Target, an HxlR-family transcriptional regulator from bacteria: MLSNGKCPKNILSIKDALEAVEGRWKLLILFSLSTGTKRFKELGREVSWITDKTLSRELKLLESNKLITRKVFDTFPPAVEYTITEHGKSLEKVIEELHYWGLAHRKEVLGK

Starting antibody Fv: VH: QVQLQESGPGLVKPSETLSLTCTVSGYEHAFFIRFNWIRQPFGKGLEWMGYITSWGRTRFNPSLKNRVTISRDTSKNQFSLKLSSVTAADTAVYYCARYWVLDQEIYWGQGTTVTVSS VL: DIQMTQSPSSLSASVGDRVTITCRASQDTRTRFNWYQQKPGKAPKLLIYYDDIMQSGVPSRFSGSGSGTDYTFTISSLQPEDIATYFCQQIRSYLYTFGGGTKLEIK

The two are predicted to dock like this:
Amino acid sequence: MLSNGKCPKNILSIKDALEAVEGRWKLLILFSLSTGTKRFKELGREVSWITDKTLSRELKLLESNKLITRKVFDTFPPAVEYTITEHGKSLEKVIEELHYWGLAHRKEVLGK
Amino acid sequence: QVQLQESGPGLVKPSETLSLTCTVSGYEHAFFIRFNWIRQPFGKGLEWMGYITSWGRTRFNPSLKNRVTISRDTSKNQFSLKLSSVTAADTAVYYCARYWVLDQEIYWGQGTTVTVSS
Amino acid sequence: DIQMTQSPSSLSASVGDRVTITCRASQDTRTRFNWYQQKPGKAPKLLIYYDDIMQSGVPSRFSGSGSGTDYTFTISSLQPEDIATYFCQQIRSYLYTFGGGTKLEIK
């Protein structure tokens, strides 16, 4: 709350947006899924250095935020696939703006 | 390596629709890709006509008076240009280009000449 | 809309000369500014992006400077193979616009 009683009422929306994409892994998983539907082991191979435990946790978070879907096929053995959603695809414009802001920011900080 | 190749008729009659296709190879679908059409009348500058994204979102140059349509066929790795109601002023070399925003990579086709003549 | 005003429209210079081409954007491009070279009969080639970063394989005699709205492209010592038309481009707006071009010839 700003001391003059004027505070943004919608700071929660910014916090939710940051949580949806923050951390080392969520954007990398979304980039991997941007090239098509994938299984767990494919994602583990494409996202370098992620552990199976971390990948499982991150996929659950992405699914709960409706950025991906998880589909279980009734096959033998059972197959599980992950697909980026339309909501997940809508992040493209947001990330692009963040990228360009980041380039300008790096130039300011590093004198590049 | 990404490669682009334009195809379509080199001659179009006035008032008809110009239609071109760009075939893209060596490319995977990803965020931040824009598939562009750019034209250049002989001896003149470059004019951006529009793009379509990997997800089918389009933007068009409003100076073309809504005559432009761009579409994709992802099963064939193709994107296409339609320019309606052409005149002699639409005679140009037409380029397709794939722009990857994050890496600032742009790959151009060789260009195809389209002449608008009776 | 961001309009790009490029000058001169044509330029004739001798081998070894320093060549300067300017481009002015109607609004801050916010690092979304490029320079292209187009040799006769060829598609354009990206030389410089993010205002002043050289594309791989571009000779060191080429450079870009400026930021925001005012940009300069320089060839420090003109070579015969530099005969081309040079274009600036902005990509900040949803209308990707090019400057009018500068046709460079050797005397």
């Amino acid at each position: 709350m700003l001391s003059n009683g004027k505070c943004p009422k919608n700071i929660l929306s910014i916090k939710d947006a940051l949580e949806a994409v923050e951390g080392r892994w969520k954007l990398l998983i979304l980039f991997s899924l941007s090239t098509g539907t994938k299984r767990f082991k494919e994602l583990g191979r494409e996202v370098s250095w992620i552990t199976d435990k971390t990948l499982s946790r991150e996929l659950k978070l992405l699914e709960s935020n409706k950025l991906i879907t998880r589909k279980v096929f009734d096959t033998f053995p059972p197959a599980v696939e992950y697909t980026i959603t339309e909501h997940g695809k809508s992040l493209e414009k947001v990330i692009e703006e963040l990228h360009y802001w980041g380039l300008a920011h790096r130039k300011e900080v590093l004198g590049k | 390596q990404v490669q682009l190749q334009e195809s379509g008729p080199g001659l179009v009659k006035p008032s008809e629709t110009l239609s071109l296709t760009c075939t893209v190879s060596g490319y995977e679908h990803a965020f931040f890709i824009r598939f562009n059409w750019i034209r250049q009348p002989f001896g003149k500058g470059l004019e951006w006509m529009g793009y379509i994204t990997s997800w089918g979102r389009t933007r068009f140059n409003p100076s073309l008076k809504n005559r432009v349509t761009i579409s994709r066929d992802t099963s064939k790795n193709q994107f296409s240009l339609k320019l309606s109601s052409v005149t002699a002023a639409d005679t140009a070399v037409y380029y397709c280009a794939r722009y990857w925003v994050l890496d600032q990579e742009i790959y151009w086709g060789q260009g195809t000449t389209v002449t608008v003549s009776s | 809309d961001i309009q790009m005003t490029q000058s001169p429209s044509s330029l004739s210079a001798s081998v070894g000369d320093r060549v300067t081409i300017t481009c002015r954007a109607s609004q801050d491009t916010r690092t979304r500014f490029n320079w292209y070279q187009q040799k006769p009969g060829k598609a354009p080639k990206l030389l410089i992006y993010y205002d002043d970063i050289m594309q791989s394989g571009v000779p060191s005699r080429f450079s870009g400077s400026g930021s925001g709205t005012d940009y300069t492209f320089t060839i420090s010592s003109l070579q015969p193979e530099d005969i081309a038309t040079y274009f600036c481009q902005q990509i900040r707006s949803y209308l990707y616009t090019f400057g009018g071009g500068t046709k460079l010839e050797i005397k």

The site was mostly helical. In the starting model, heavy F31 and F32 covered a patch around target L30, F31, I84 and I95. Heavy R57 and R34 paired with target E92 and E96, while the light chain reached target H99, Y100, L103 and K107. Residues are numbered sequentially along each chain. All structures and binding outcomes here were computed, not measured.

## Candidate 1: heavy 99

Mutating Y to E at position 99, in heavy CDR3, came out ahead of the start in the prediction and gave a new running best. The tyrosine had only grazed target Y100, and the glutamate made no lasting contact. Light Y94 gained contact with target E97, while heavy L102 left target F31. These contacts do not readily explain the gain.

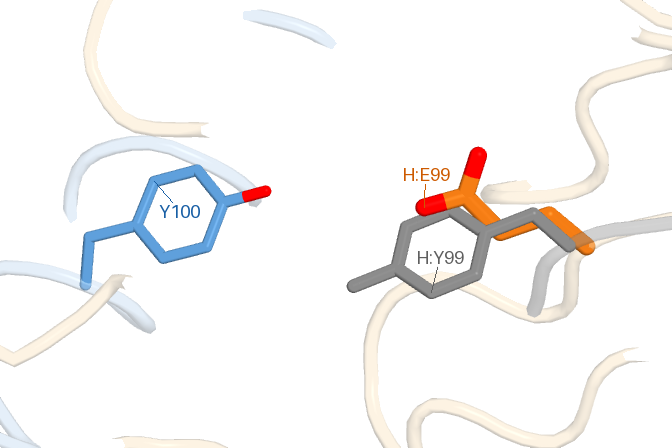
Heavy Y to E at position 99 near target Y100, with the old side chain gray, the new one orange and target residues blue. Only one of the repeated predictions is pictured each time, with dashes for its possible hydrogen bonds; a bond that most other predictions lack is treated as absent in the text.

## Candidate 2: heavy 32

With F to Y at position 32, in heavy CDR1, the candidate was expected to be a much weaker binder than the running best. Tyrosine kept the phenylalanine's contacts with target E92, I95 and E96, including a backbone hydrogen bond to E92, but lost target F31. Heavy V101 also left target E96. The added hydroxyl may have been hard to accommodate beside a nonpolar patch.

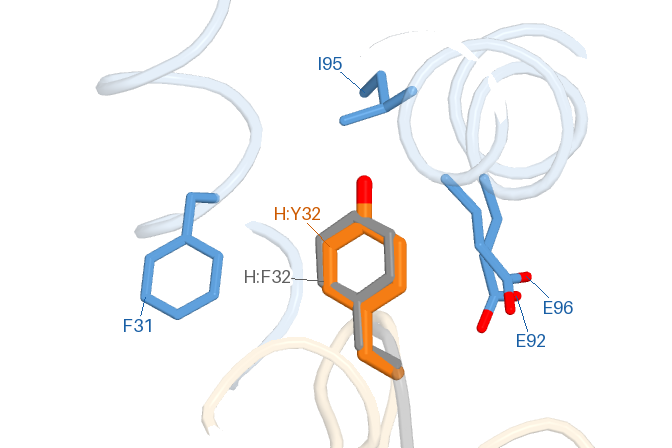
Heavy F to Y at position 32, with target F31, E92, I95 and E96.

## Candidate 3: light 94

Y to H at position 94, in light CDR3, left the prediction about level and was not kept. The tyrosine had rested against target E97 and hydrogen-bonded to it, whereas the shorter histidine made no consistent contact. That interaction apparently contributed little.

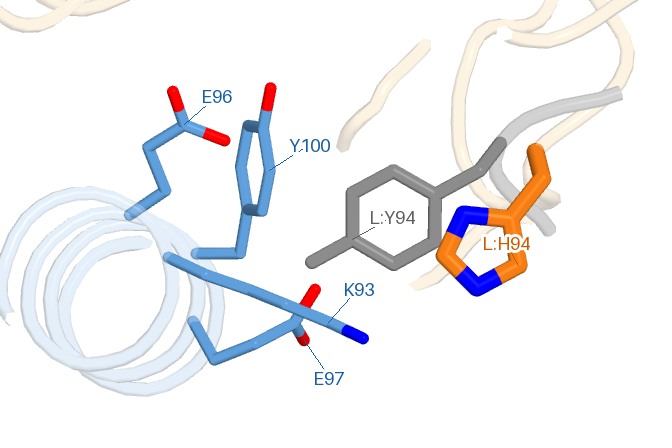
Light Y to H at position 94, with target K93, E96, E97 and Y100.

## Candidate 4: light 52

The mutation D to E at position 52, in light CDR2, was expected neither to help nor to hurt, so D stayed. The aspartate's salt bridge to target K107 dwindled to a glancing contact with the longer glutamate, and heavy L102 regained target F31. The bridge may have been dispensable because light D51 also paired with that lysine.

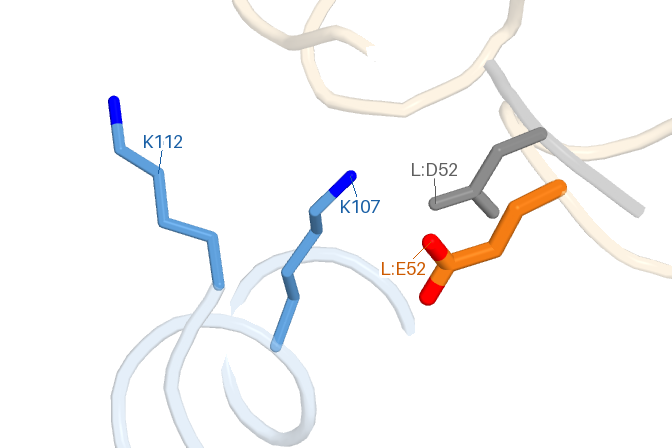
Light D to E at position 52, with target K107 and K112.

## Candidate 5: heavy 32

For F to K at position 32, in heavy CDR1, the prediction fell far behind the running best. The ring had lain against target F31, E92, I95 and E96, but with lysine the antibody could not be placed reliably. Despite the nearby glutamates, a flexible, charged side chain was probably a poor substitute for a flat, nonpolar one.

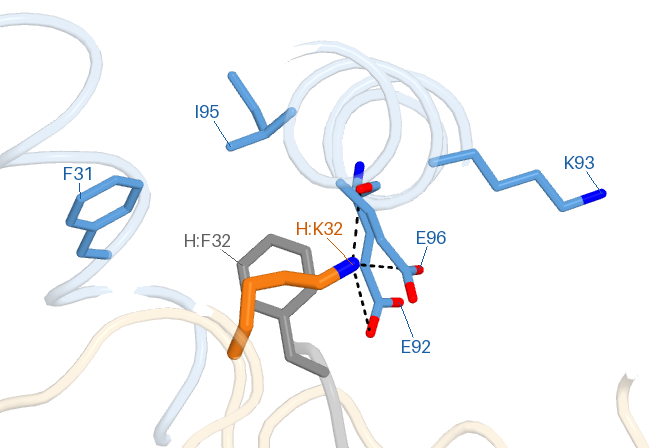
Heavy F to K at position 32, with target F31, E92, K93, I95 and E96.

## Candidate 6: light 31

Changing T to S at position 31, in light CDR1, made no real difference to the prediction and was not carried forward. Without the threonine's methyl group, contact with target A104 disappeared. Light Y50 traded its hydrogen bond to target H99 for one to the backbone of target Y100, and light D51 lost its salt bridge to target K107. This edge seemed to tolerate more than one arrangement.

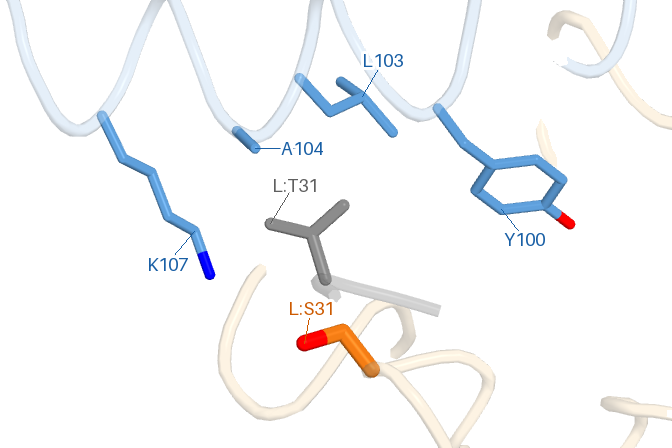
Light T to S at position 31, with target Y100, L103, A104 and K107.

## Candidate 7: heavy 32

F to W at position 32, in heavy CDR1, was expected to hurt, and the running best stood. Tryptophan still touched target F31, E92 and I95, but lost target E96 and the backbone hydrogen bond to E92. Next door, heavy F31 came away from target L30, S34 and I84, although heavy W55 picked up I84. The larger ring probably crowded its neighbour out of place.

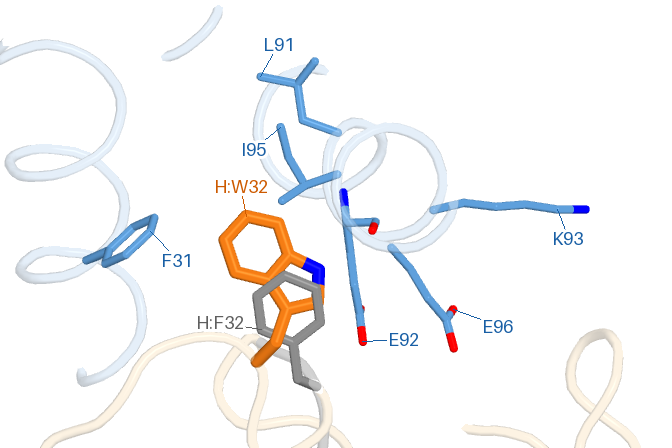
Heavy F to W at position 32, with target F31, L91, E92, K93, I95 and E96.

## Candidate 8: light 32

A candidate with R to V at position 32, in light CDR1, drew roughly level in the prediction and was set aside. Arginine had formed a salt bridge with target E97 and leaned on target Y100; the small, nonpolar valine met target L103 instead. New salt bridges, from heavy R57 to target E96 and light D52 to target K112, may have offset the loss.

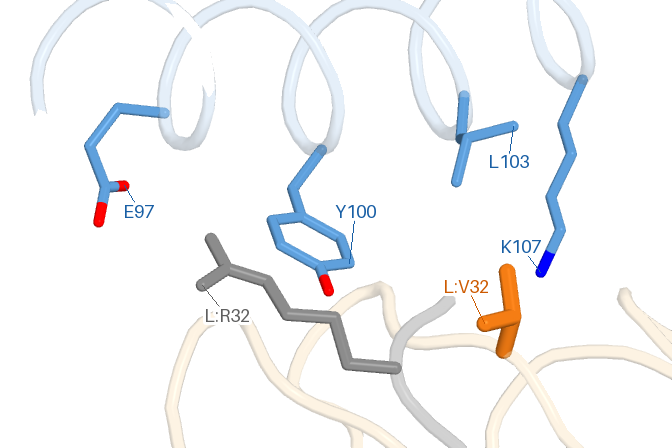
Light R to V at position 32, with target E97, Y100, L103 and K107.

## Candidate 9: heavy 55

W to F at position 55, in heavy CDR2, gave what was expected to be a stronger binder, which became the running best. Phenylalanine kept the tryptophan's contacts with target S34 and K89 but released target E92. Heavy T53 now hydrogen-bonded to that glutamate, heavy R34 hydrogen-bonded to target Y100, and heavy F31 reached target I95. Other contacts lapsed, including heavy F32 with target E92. The smaller ring may have let the surrounding loops settle more favourably.

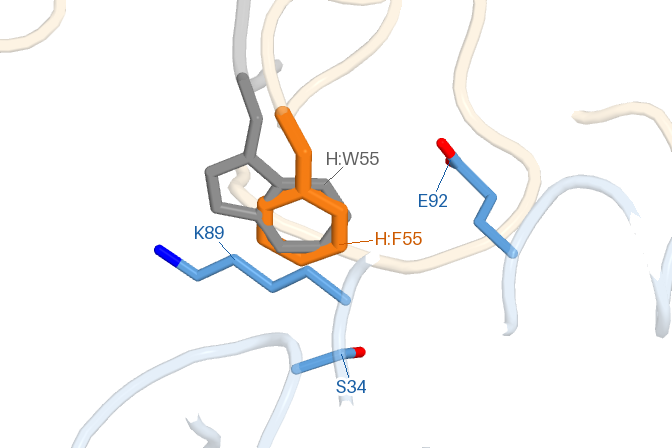
Heavy W to F at position 55, with target S34, K89 and E92.

## Candidate 10: heavy 102

Mutating L to S at position 102, in heavy CDR3, was expected to help and was carried into the running best. Leucine had rested against target H99. With serine, that contact became a hydrogen bond involving the backbone, and heavy F55 gained contact with target E92. A small side chain may have let the loop approach the histidine at a better angle.

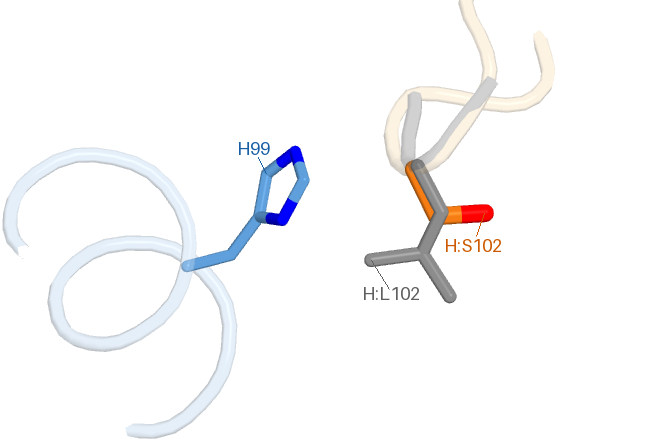
Heavy L to S at position 102, with target H99.

## Candidate 11: heavy 30

With A to D at position 30, in heavy CDR1, the candidate came out far behind in the prediction. Alanine had sat just within reach of target S34, T35 and E92, while aspartate only brushed target F31. The antibody docked differently: heavy F31 lost target L30 and S34, and heavy F55 moved onto target L30 and F31. Added bulk, or repulsion from target E92, could have driven the move.

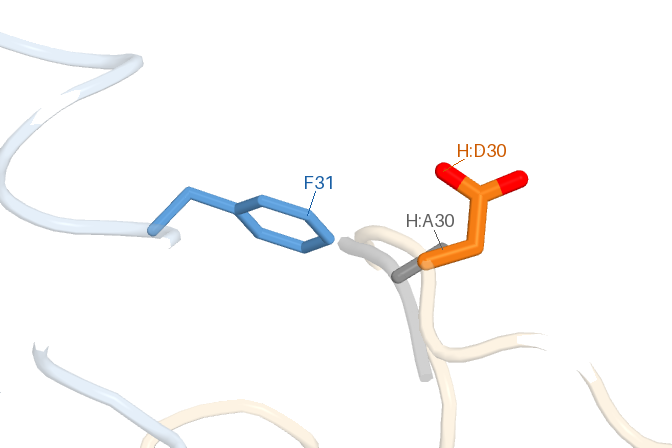
Heavy A to D at position 30 near target F31, with the old binder laid onto the new pose.

## Candidate 12: heavy 54

S to D at position 54, in heavy CDR2, was expected to hurt badly and was dropped. Serine had made only marginal contact with target E92, yet the aspartate variant yielded no dependable binding geometry. A negative charge so near that glutamate plausibly repelled it and disturbed its pairing with heavy T53 and R57.

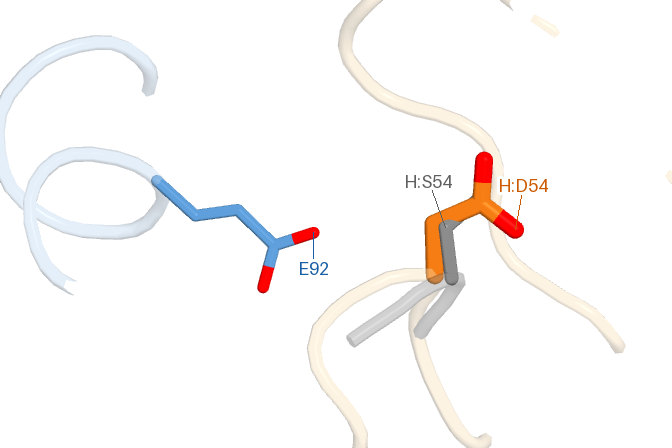
Heavy S to D at position 54 near target E92, with the variant laid onto the earlier design's pose.

## Candidate 13: heavy 32

The mutation F to L at position 32, in heavy CDR1, put the candidate far behind the running best in the prediction. By now the phenylalanine touched target F31, I95, E96 and H99. Leucine held E96 and H99 but lost the nonpolar pair, and heavy F55 gained a backbone hydrogen bond to target E92. Together with the tyrosine, lysine and tryptophan results, this suggested that the position needed phenylalanine's size and shape as well as its nonpolar character.

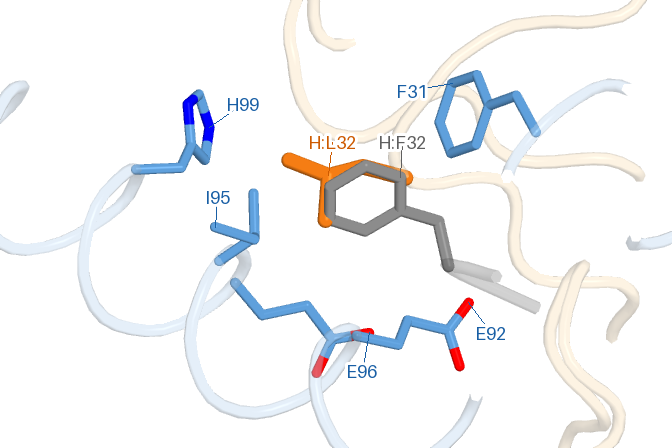
Heavy F to L at position 32, with target F31, E92, I95, E96 and H99.

## Candidate 14: heavy 34

A much weaker binder was expected from R to K at position 34, in heavy CDR1, and arginine stayed. Lysine preserved the salt bridge to target E96 but not the hydrogen bond to target Y100. The antibody moved on the target, and heavy F31 lost target L30 and S34. Charge alone seemed insufficient, perhaps because arginine's broad guanidinium group could hold both partners at once.

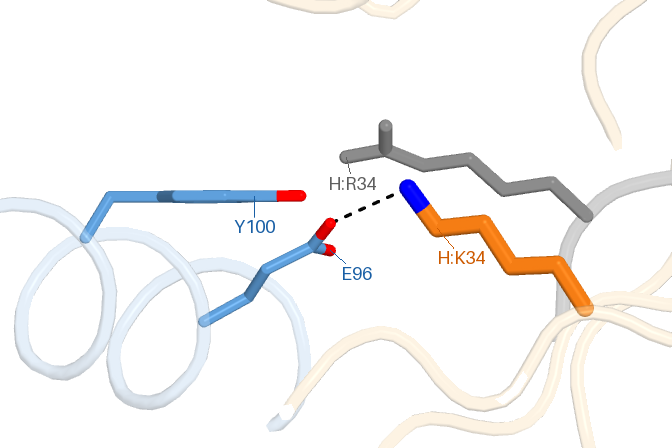
Heavy R to K at position 34, with target E96 and Y100.

## Candidate 15: heavy 57

R to S at position 57, in heavy CDR2, came out far behind in the prediction. Arginine had formed salt bridges with target E92 and E96 while lying along target K93. With serine, no trustworthy complex emerged. Short and uncharged, it presumably could not span these glutamates, which sit a helical turn apart.

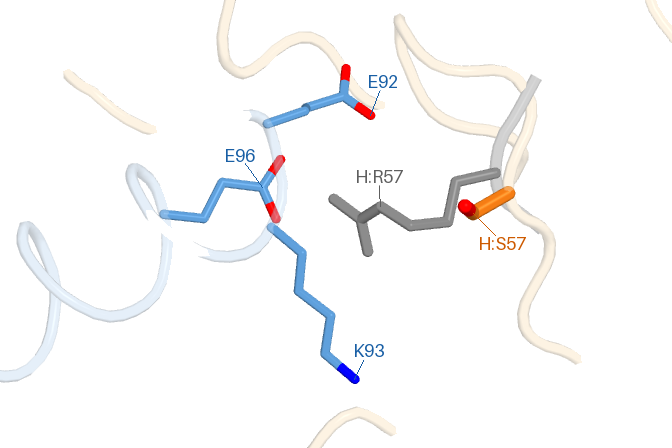
Heavy R to S at position 57 near target E92, K93 and E96, with the variant laid onto the earlier design's pose.

## Candidate 16: heavy 31

Changing F to V at position 31, in heavy CDR1, was expected to hurt severely and was not kept. The phenylalanine had nestled among target L30, F31, S34, I84, K89, E92 and I95, with a backbone hydrogen bond to S34. The valine variant could not be positioned with any certainty. Though also nonpolar, valine was probably too short to fill this space.

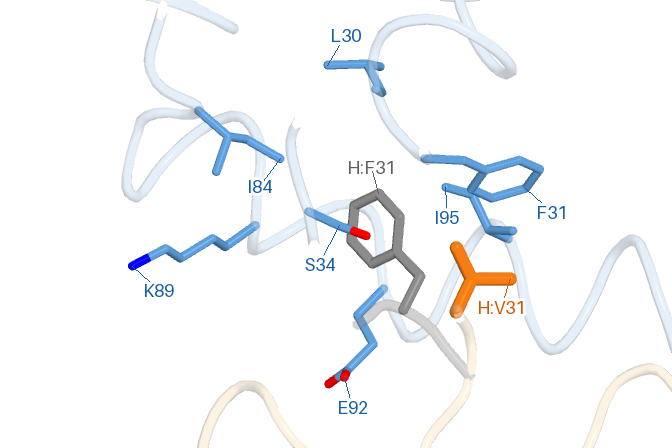
Heavy F to V at position 31 near target L30, F31, S34, I84, K89, E92 and I95, with the variant laid onto the earlier design's pose.

## The overall best

Candidate 10 was the overall best, carrying three heavy-chain mutations: Y to E at position 99, W to F at position 55 and L to S at position 102. It came out far ahead of the start in the prediction, with moderate confidence in the modelled interface.

Final sequence: VH: QVQLQESGPGLVKPSETLSLTCTVSGYEHAFFIRFNWIRQPFGKGLEWMGYITSFGRTRFNPSLKNRVTISRDTSKNQFSLKLSSVTAADTAVYYCAREWVSDQEIYWGQGTTVTVSS VL: DIQMTQSPSSLSASVGDRVTITCRASQDTRTRFNWYQQKPGKAPKLLIYYDDIMQSGVPSRFSGSGSGTDYTFTISSLQPEDIATYFCQQIRSYLYTFGGGTKLEIK

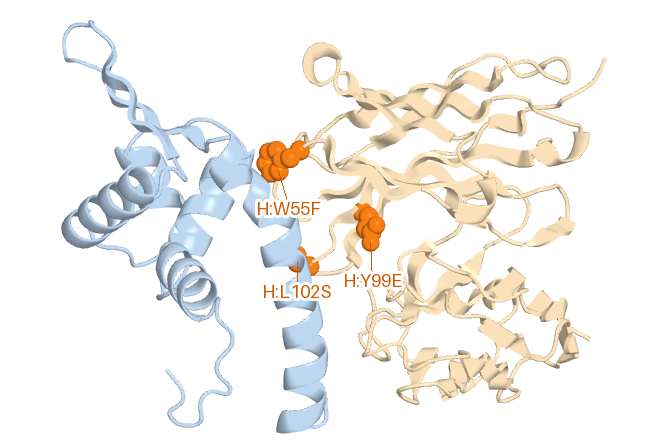
The whole final complex, with the target pale blue, the binder pale orange and side chains that differ from the start as orange spheres.

## What this target wants

The predictions favoured an interface carried by the heavy chain. Phenylalanines at heavy 31 and 32 covered the nonpolar patch of target L30, F31, I84 and I95. Arginines at heavy 34 and 57 held target E92 and E96, with heavy R34 also reaching target Y100. Around this core, the predictions preferred phenylalanine to tryptophan at heavy 55, serine to leucine at heavy 102 and, for unclear reasons, glutamate to tyrosine at heavy 99. Light 31, 32, 52 and 94 each tolerated the mutation tried, without benefit.

The predictions argued against shrinking heavy F31, replacing heavy F32 even with another aromatic residue, exchanging the heavy arginines for lysine at 34 or serine at 57, and placing aspartate near target E92 at heavy 30 or 54.